The surface this nanobody covers on bacterial single-stranded DNA-binding protein is a spread of strands and neighbouring loops, where charged side chains mingle with nonpolar ones. Nothing here rests on measurement: every structure and every outcome is a prediction.

The target: MAFDNTVTVIGNVTRDPELRFTPGGMAVASFGVAWNRRKQDGEEEVSFFDITCFRDLAENVAESVAKGTRVVIFGTLQQRSWETQDGDKRSKVEILADEVAPSLRWATAEVRKNDRSGGGGPRAGGSSGGRPIANEPPPYDSDEEPF

The starting nanobody: QVQLVESGGGLVQPGGSLRLSCAASGSLNNFYLHGWYRQAPGKQRELVAHIIGRRYTVYADSVKGRFTISRDNAKNTVYLQMNSLKPEDTAVYYCNEEDASGLFDDGGPSGDGSSWGQGTQVTVSS

Numbering runs sequentially along each chain, without an antibody scheme. Every edit is in the binder, and each variant is built on and compared with the best design so far.

Is a variant with N to Q at position 30, which hydrogen-bonds to target Q78, and G to W at 107, which grazes target R80, a poorer binder? No, it is predicted to be equivalent. The tryptophan rests against target W82 and K92, but the glutamine loses the hydrogen bond, so gain and loss may cancel. Neither edit is kept.

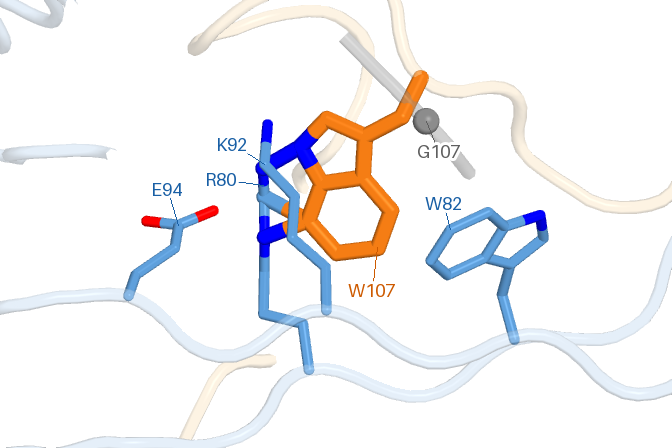
G to W at 107 near target W82 and K92, with the old side chain gray, the new orange and target residues blue. Here and below, any dashes link polar atoms that lie close in one sampled model; the text follows the consensus of the predictions, so the two can differ.

In CDR2, Y56 lies against target M26 and F54, and V58 against target G24 and M26. Do Y to L at 56 and V to N at 58 raise, lower or preserve binding? They lower it, in the prediction. No reliable pose emerges, perhaps because this nonpolar patch loses too much cover, and the starting design stays.

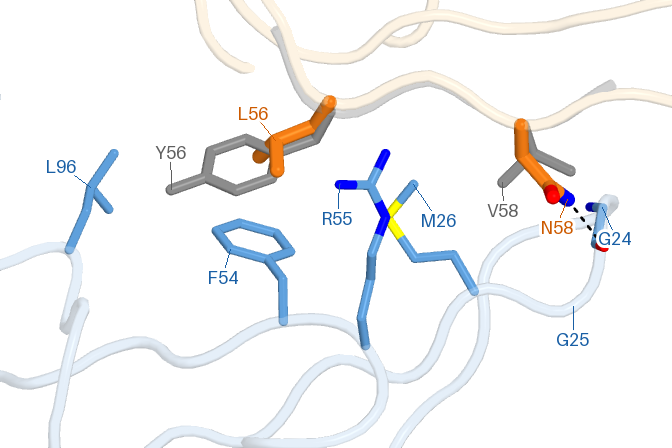
Y to L at 56 and V to N at 58, with target G24, M26 and F54.

In CDR3, the backbones of G102 and F104 hydrogen-bond to target R20, and F104 touches target T52. What affinity change is expected from G to Y at 102 and F to N at 104? None to speak of. The binder shifts and both bonds go, though added CDR1 and CDR2 packing may compensate. The pair is dropped.

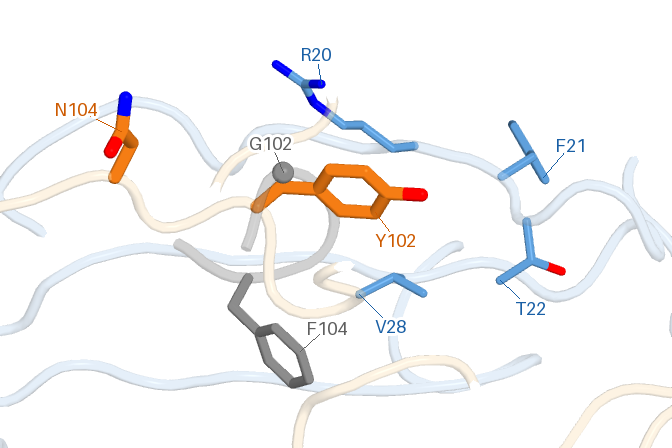
G to Y at 102 and F to N at 104 near target R20, with the old binder overlaid on the new pose.

Binder N29 in CDR1 hydrogen-bonds to the backbone of target S81. Is binding poorer with N to R at 29 and V to A at 58, the valine against target G24 and M26? No, it is predicted to be better, and both edits carry forward. The pose shifts and binder H50 reaches target M26, but both edited positions lose contact, leaving the gain unexplained.

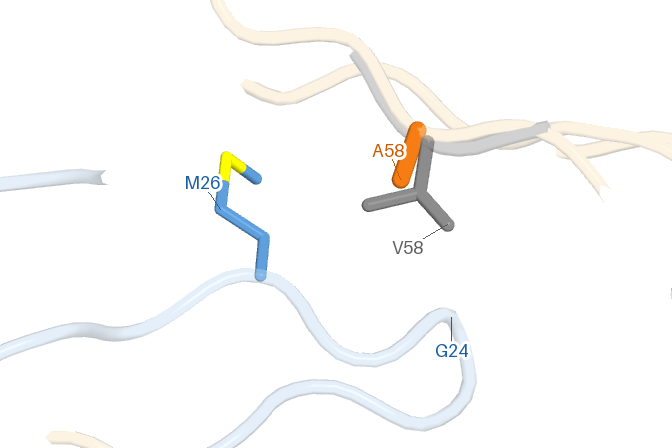
V to A at 58 beside target G24 and M26, with the old binder overlaid on the new pose.

Binder Y56 now touches target M26, F54 and F147, and binder F104 touches target T52 and R80. Which way do Y to W at 56 and F to E at 104 move binding? Downward, by prediction, so they are discarded. The model finds no dependable pose; either the extra bulk or the new charge could be responsible.

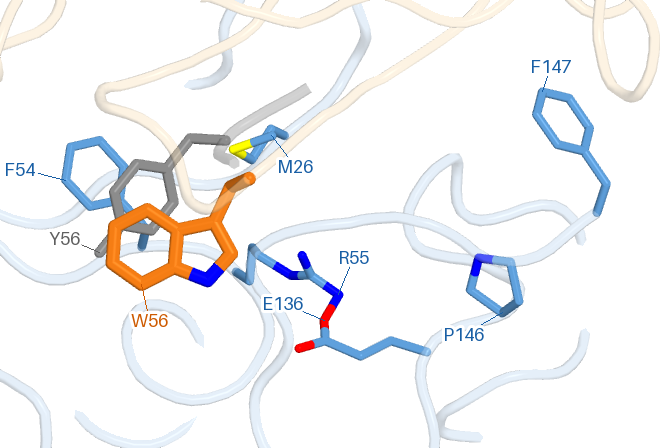
Y to W at 56 among target M26, F54 and F147.

Binder F31 sits against target Q78, R80, L96 and F147, while A100 has no lasting contact. What is expected of F to N at 31 and A to V at 100? An increase in affinity, and both are kept. In a shifted pose, the asparagine hydrogen-bonds to target E94 and the Q79 backbone, and the valine brushes target V28 and F54. An amide plausibly suits these polar partners, though the edits share the credit.

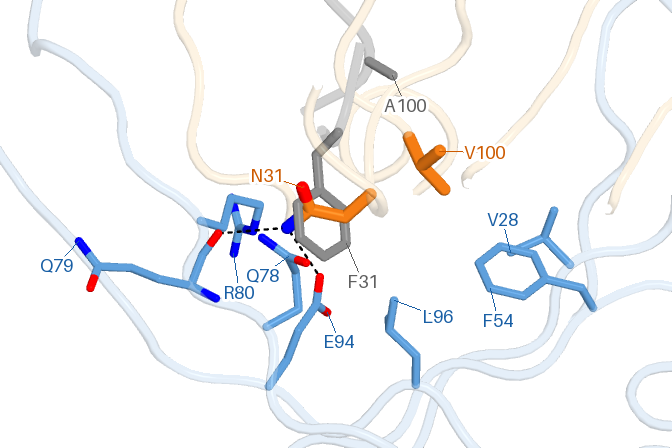
F to N at 31 and A to V at 100, with target V28, F54, Q79 and E94.

Binder T57 skims target M26, and D99 forms a salt bridge with target R80. Do T to V at 57 and D to Q at 99 make a poorer binder? No, a better one is predicted, and it becomes the best design so far. The valine still only skims, but the glutamine hydrogen-bonds to the target S81 backbone, and binder V100 settles onto target F54. These contacts may outweigh the lost bridge.

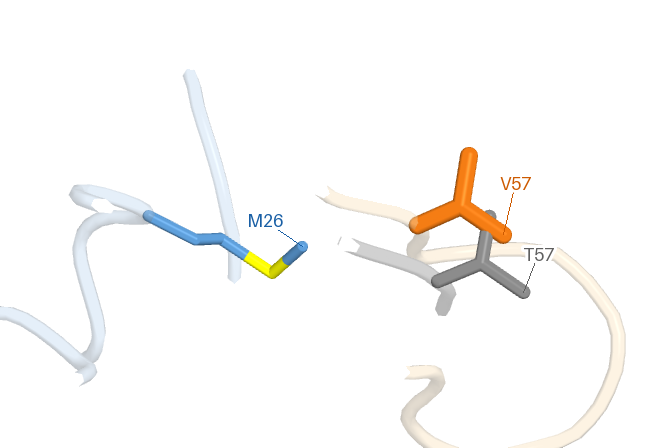
T to V at 57 beside target M26.

Do V to T at 57, still skimming target M26, and S to A at 101, against target R80, raise, lower or preserve binding? They preserve it in the model and are not adopted. The threonine's backbone bonds to target R55, and the alanine still meets R80. Undoing the edit at 57 seems harmless, suggesting that Q99 drove the previous gain.

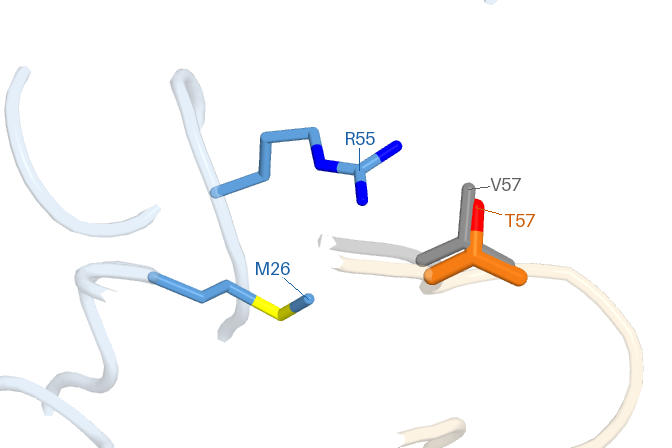
V to T at 57 with target M26 and R55.

Binder R54 has no steady partner, while Y56 covers target M26, F54 and R55. What change is expected from R to L at 54 and Y to L at 56? Essentially none, so the best design so far stands. L54 stays free, and L56 keeps the tyrosine's partners and adds target E144. Leucine can apparently fill this spot, at least in this setting.

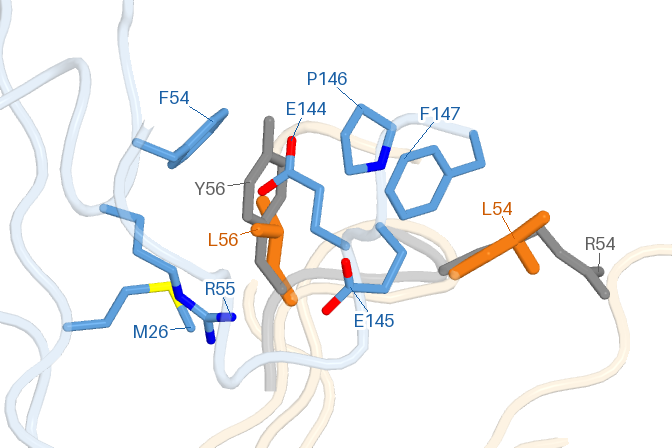
R to L at 54 and Y to L at 56, with target M26, F54 and R55.

Binder R29 grazes target Q78, and Q99 holds the target S81 backbone. Is a variant with R to D at 29 and Q to D at 99 poorer? Yes, far poorer by prediction, and it is rejected. The binder adopts a different pose, with D99 only brushing target R80 and W82. Aspartate is shorter and cannot donate a hydrogen bond, which may explain the loss.

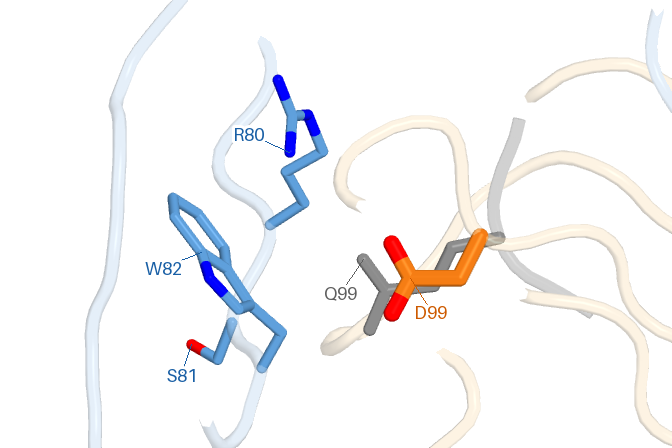
Q to D at 99 near target R80, S81 and W82.

Where does binding go when R to D at 29, by target Q78, comes with N to D at 30, which lightly touches target D4, Q78 and L96? It is predicted to hold level, and neither edit is retained. D30 nears the like-charged target D4, perhaps offset by a salt bridge from binder R54 to that residue. With D29 tolerated here, the previous loss points to position 99.

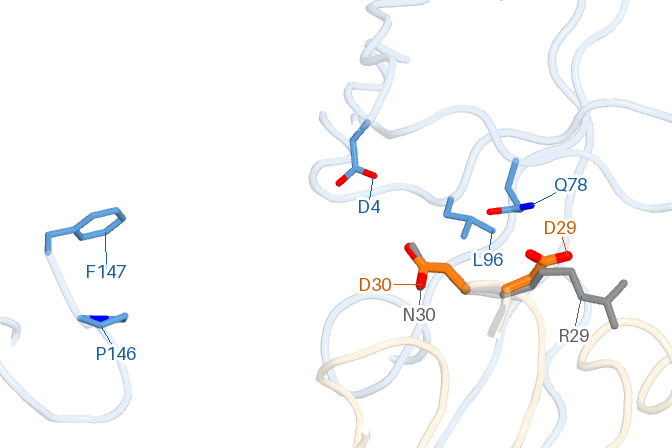
R to D at 29 and N to D at 30, with target D4 and Q78.

Binder S101 touches target R80, and L103 nestles among target R20, T22 and V28. What is expected of S to N at 101 and L to F at 103? A large drop in affinity, so both are dropped. The pose shifts: N101 meets target R20, F103 moves to target R15 and D50, and binder F104 loses much of its packing. The larger side chains probably unseat the loop.

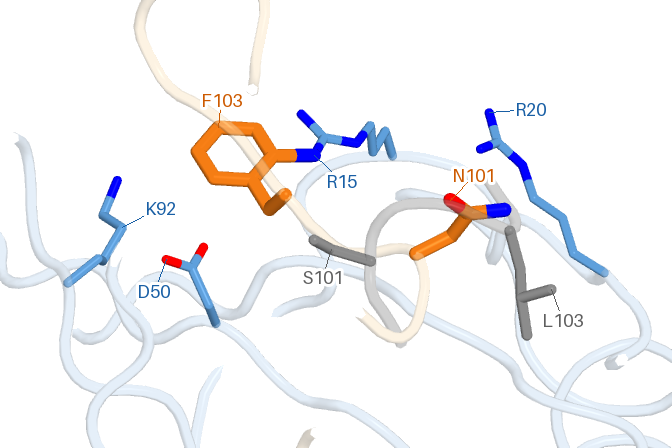
S to N at 101 and L to F at 103 near target R15, R20 and D50, with the old binder overlaid on the new pose.

Do R to L at 29, grazing target Q78, and L to I at 103, amid target R20, T22 and V28, give a poorer binder? Yes, a much poorer one in the model, and it is set aside. L29 still grazes Q78, but I103 loses its hold as the pose shifts. Isoleucine branches nearer the backbone and may fit less well.

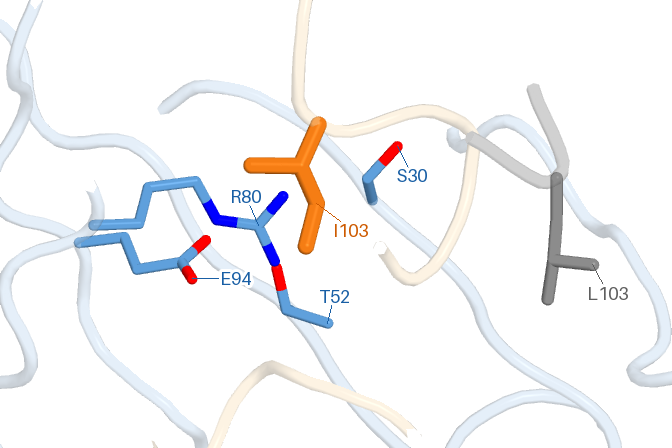
L to I at 103 with target S30, T52 and R80, the old binder overlaid on the new pose.

Does L to I at 103, in that same niche, raise, lower or preserve binding alongside Y to W at 56, over target M26, F54 and R55? The pair lowers predicted binding and is not kept. W56 retains those partners, while I103 keeps R20 and V28 but loses T22. Isoleucine is again suspect, though tryptophan may contribute.

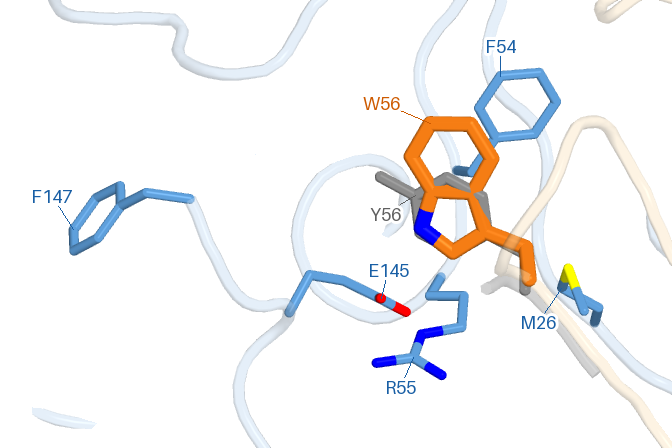
Y to W at 56 against target M26, F54 and R55.

Binder H50 hydrogen-bonds to target T22 and the G24 backbone and touches M26; binder R54 is unengaged. What affinity change is expected from H to Q at 50 and R to Y at 54? Hardly any, so nothing carries forward. Y54 just reaches target D4, and Q50 reproduces both hydrogen bonds, which probably matter more than the ring.

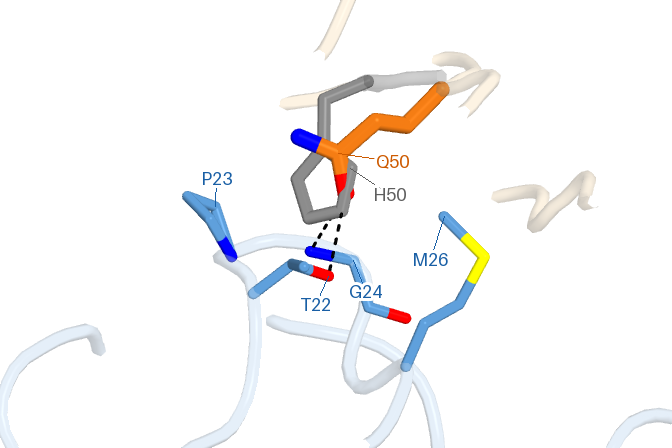
H to Q at 50 with target T22, G24 and M26.

Is binding poorer with Y to G at 56, over target M26, F54 and R55, and P to W at 109, against target W82? Yes, it is predicted to be far poorer, and the variant is discarded. The pose shifts, the glycine leaves F54, and the tryptophan finds no stable partner. Losing nonpolar packing at two separate places is the likely cost.

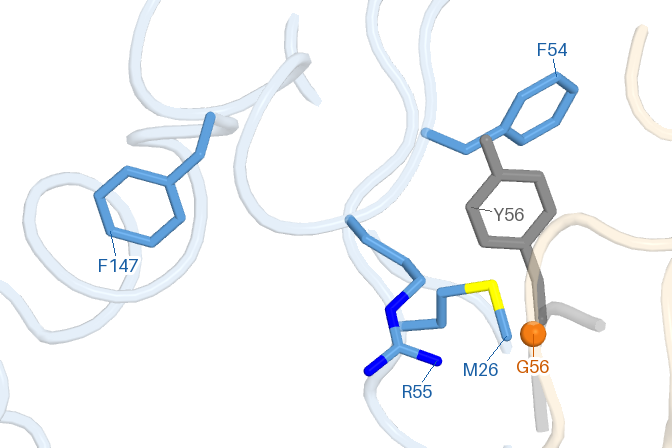
Y to G at 56 near target M26, F54 and R55.

Binder R54 remains free, while F104 now spans target E18, R20, V28, A29 and S30. Which way do R to K at 54 and F to L at 104 move binding? Sharply down, by prediction. Neither new residue makes steady contact, and binder L103 loses target R20 and V28. Since position 54 tolerated other edits, the ring at 104 probably anchors the loop in this pose, although the starting design could spare it.

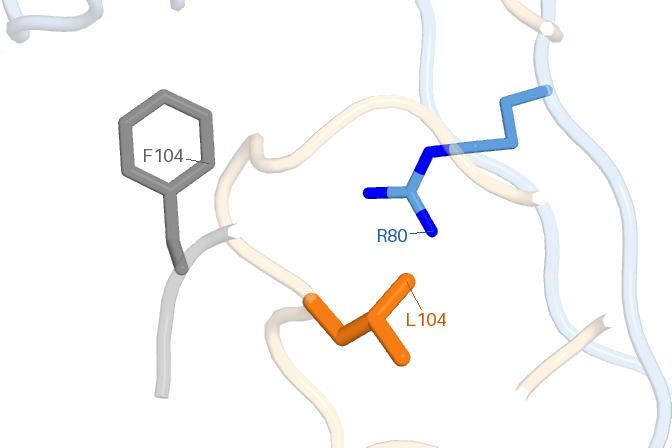
F to L at 104 near target R80, with the old binder overlaid on the new pose.

The best design overall carries N to R at 29, F to N at 31, T to V at 57, V to A at 58, D to Q at 99 and A to V at 100. It is predicted to bind far better than the start, with moderate confidence in the modelled interface.

Its sequence: QVQLVESGGGLVQPGGSLRLSCAASGSLRNNYLHGWYRQAPGKQRELVAHIIGRRYVAYADSVKGRFTISRDNAKNTVYLQMNSLKPEDTAVYYCNEEQVSGLFDDGGPSGDGSSWGQGTQVTVSS

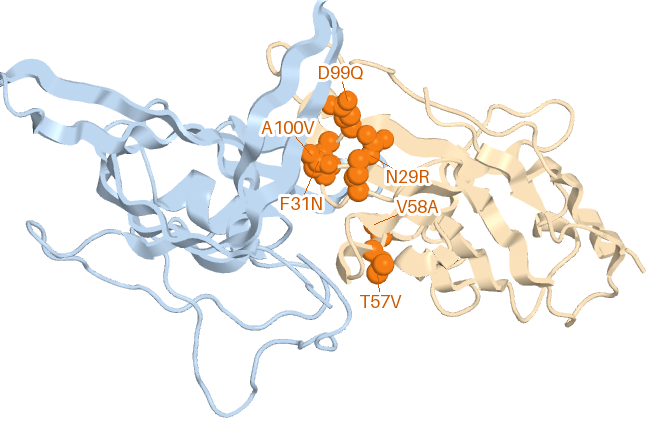
The final complex, with the target pale blue, the binder pale orange and the changed side chains as orange spheres.

What, then, does this target want? The predictions favor leucine at binder position 103 and phenylalanine at 104, covering the strands around target R20 and V28. They favor tyrosine or leucine at 56 over target M26 and F54, with valine at 100 nearby, and proline at 109 against target W82. The polar contacts suit neutral hydrogen-bonding side chains: asparagine at 31 for target Q79 and E94, glutamine at 99 for the target S81 backbone, and histidine or glutamine at 50 for target T22 and G24. Binder positions 29, 30, 54 and 57 appear more forgiving.

Since edits came in pairs, the cautions are inferences. In the final pose, the predictions argue against aspartate at 99, reshaping the side chains at 103 or 104, and glycine or tryptophan at 56.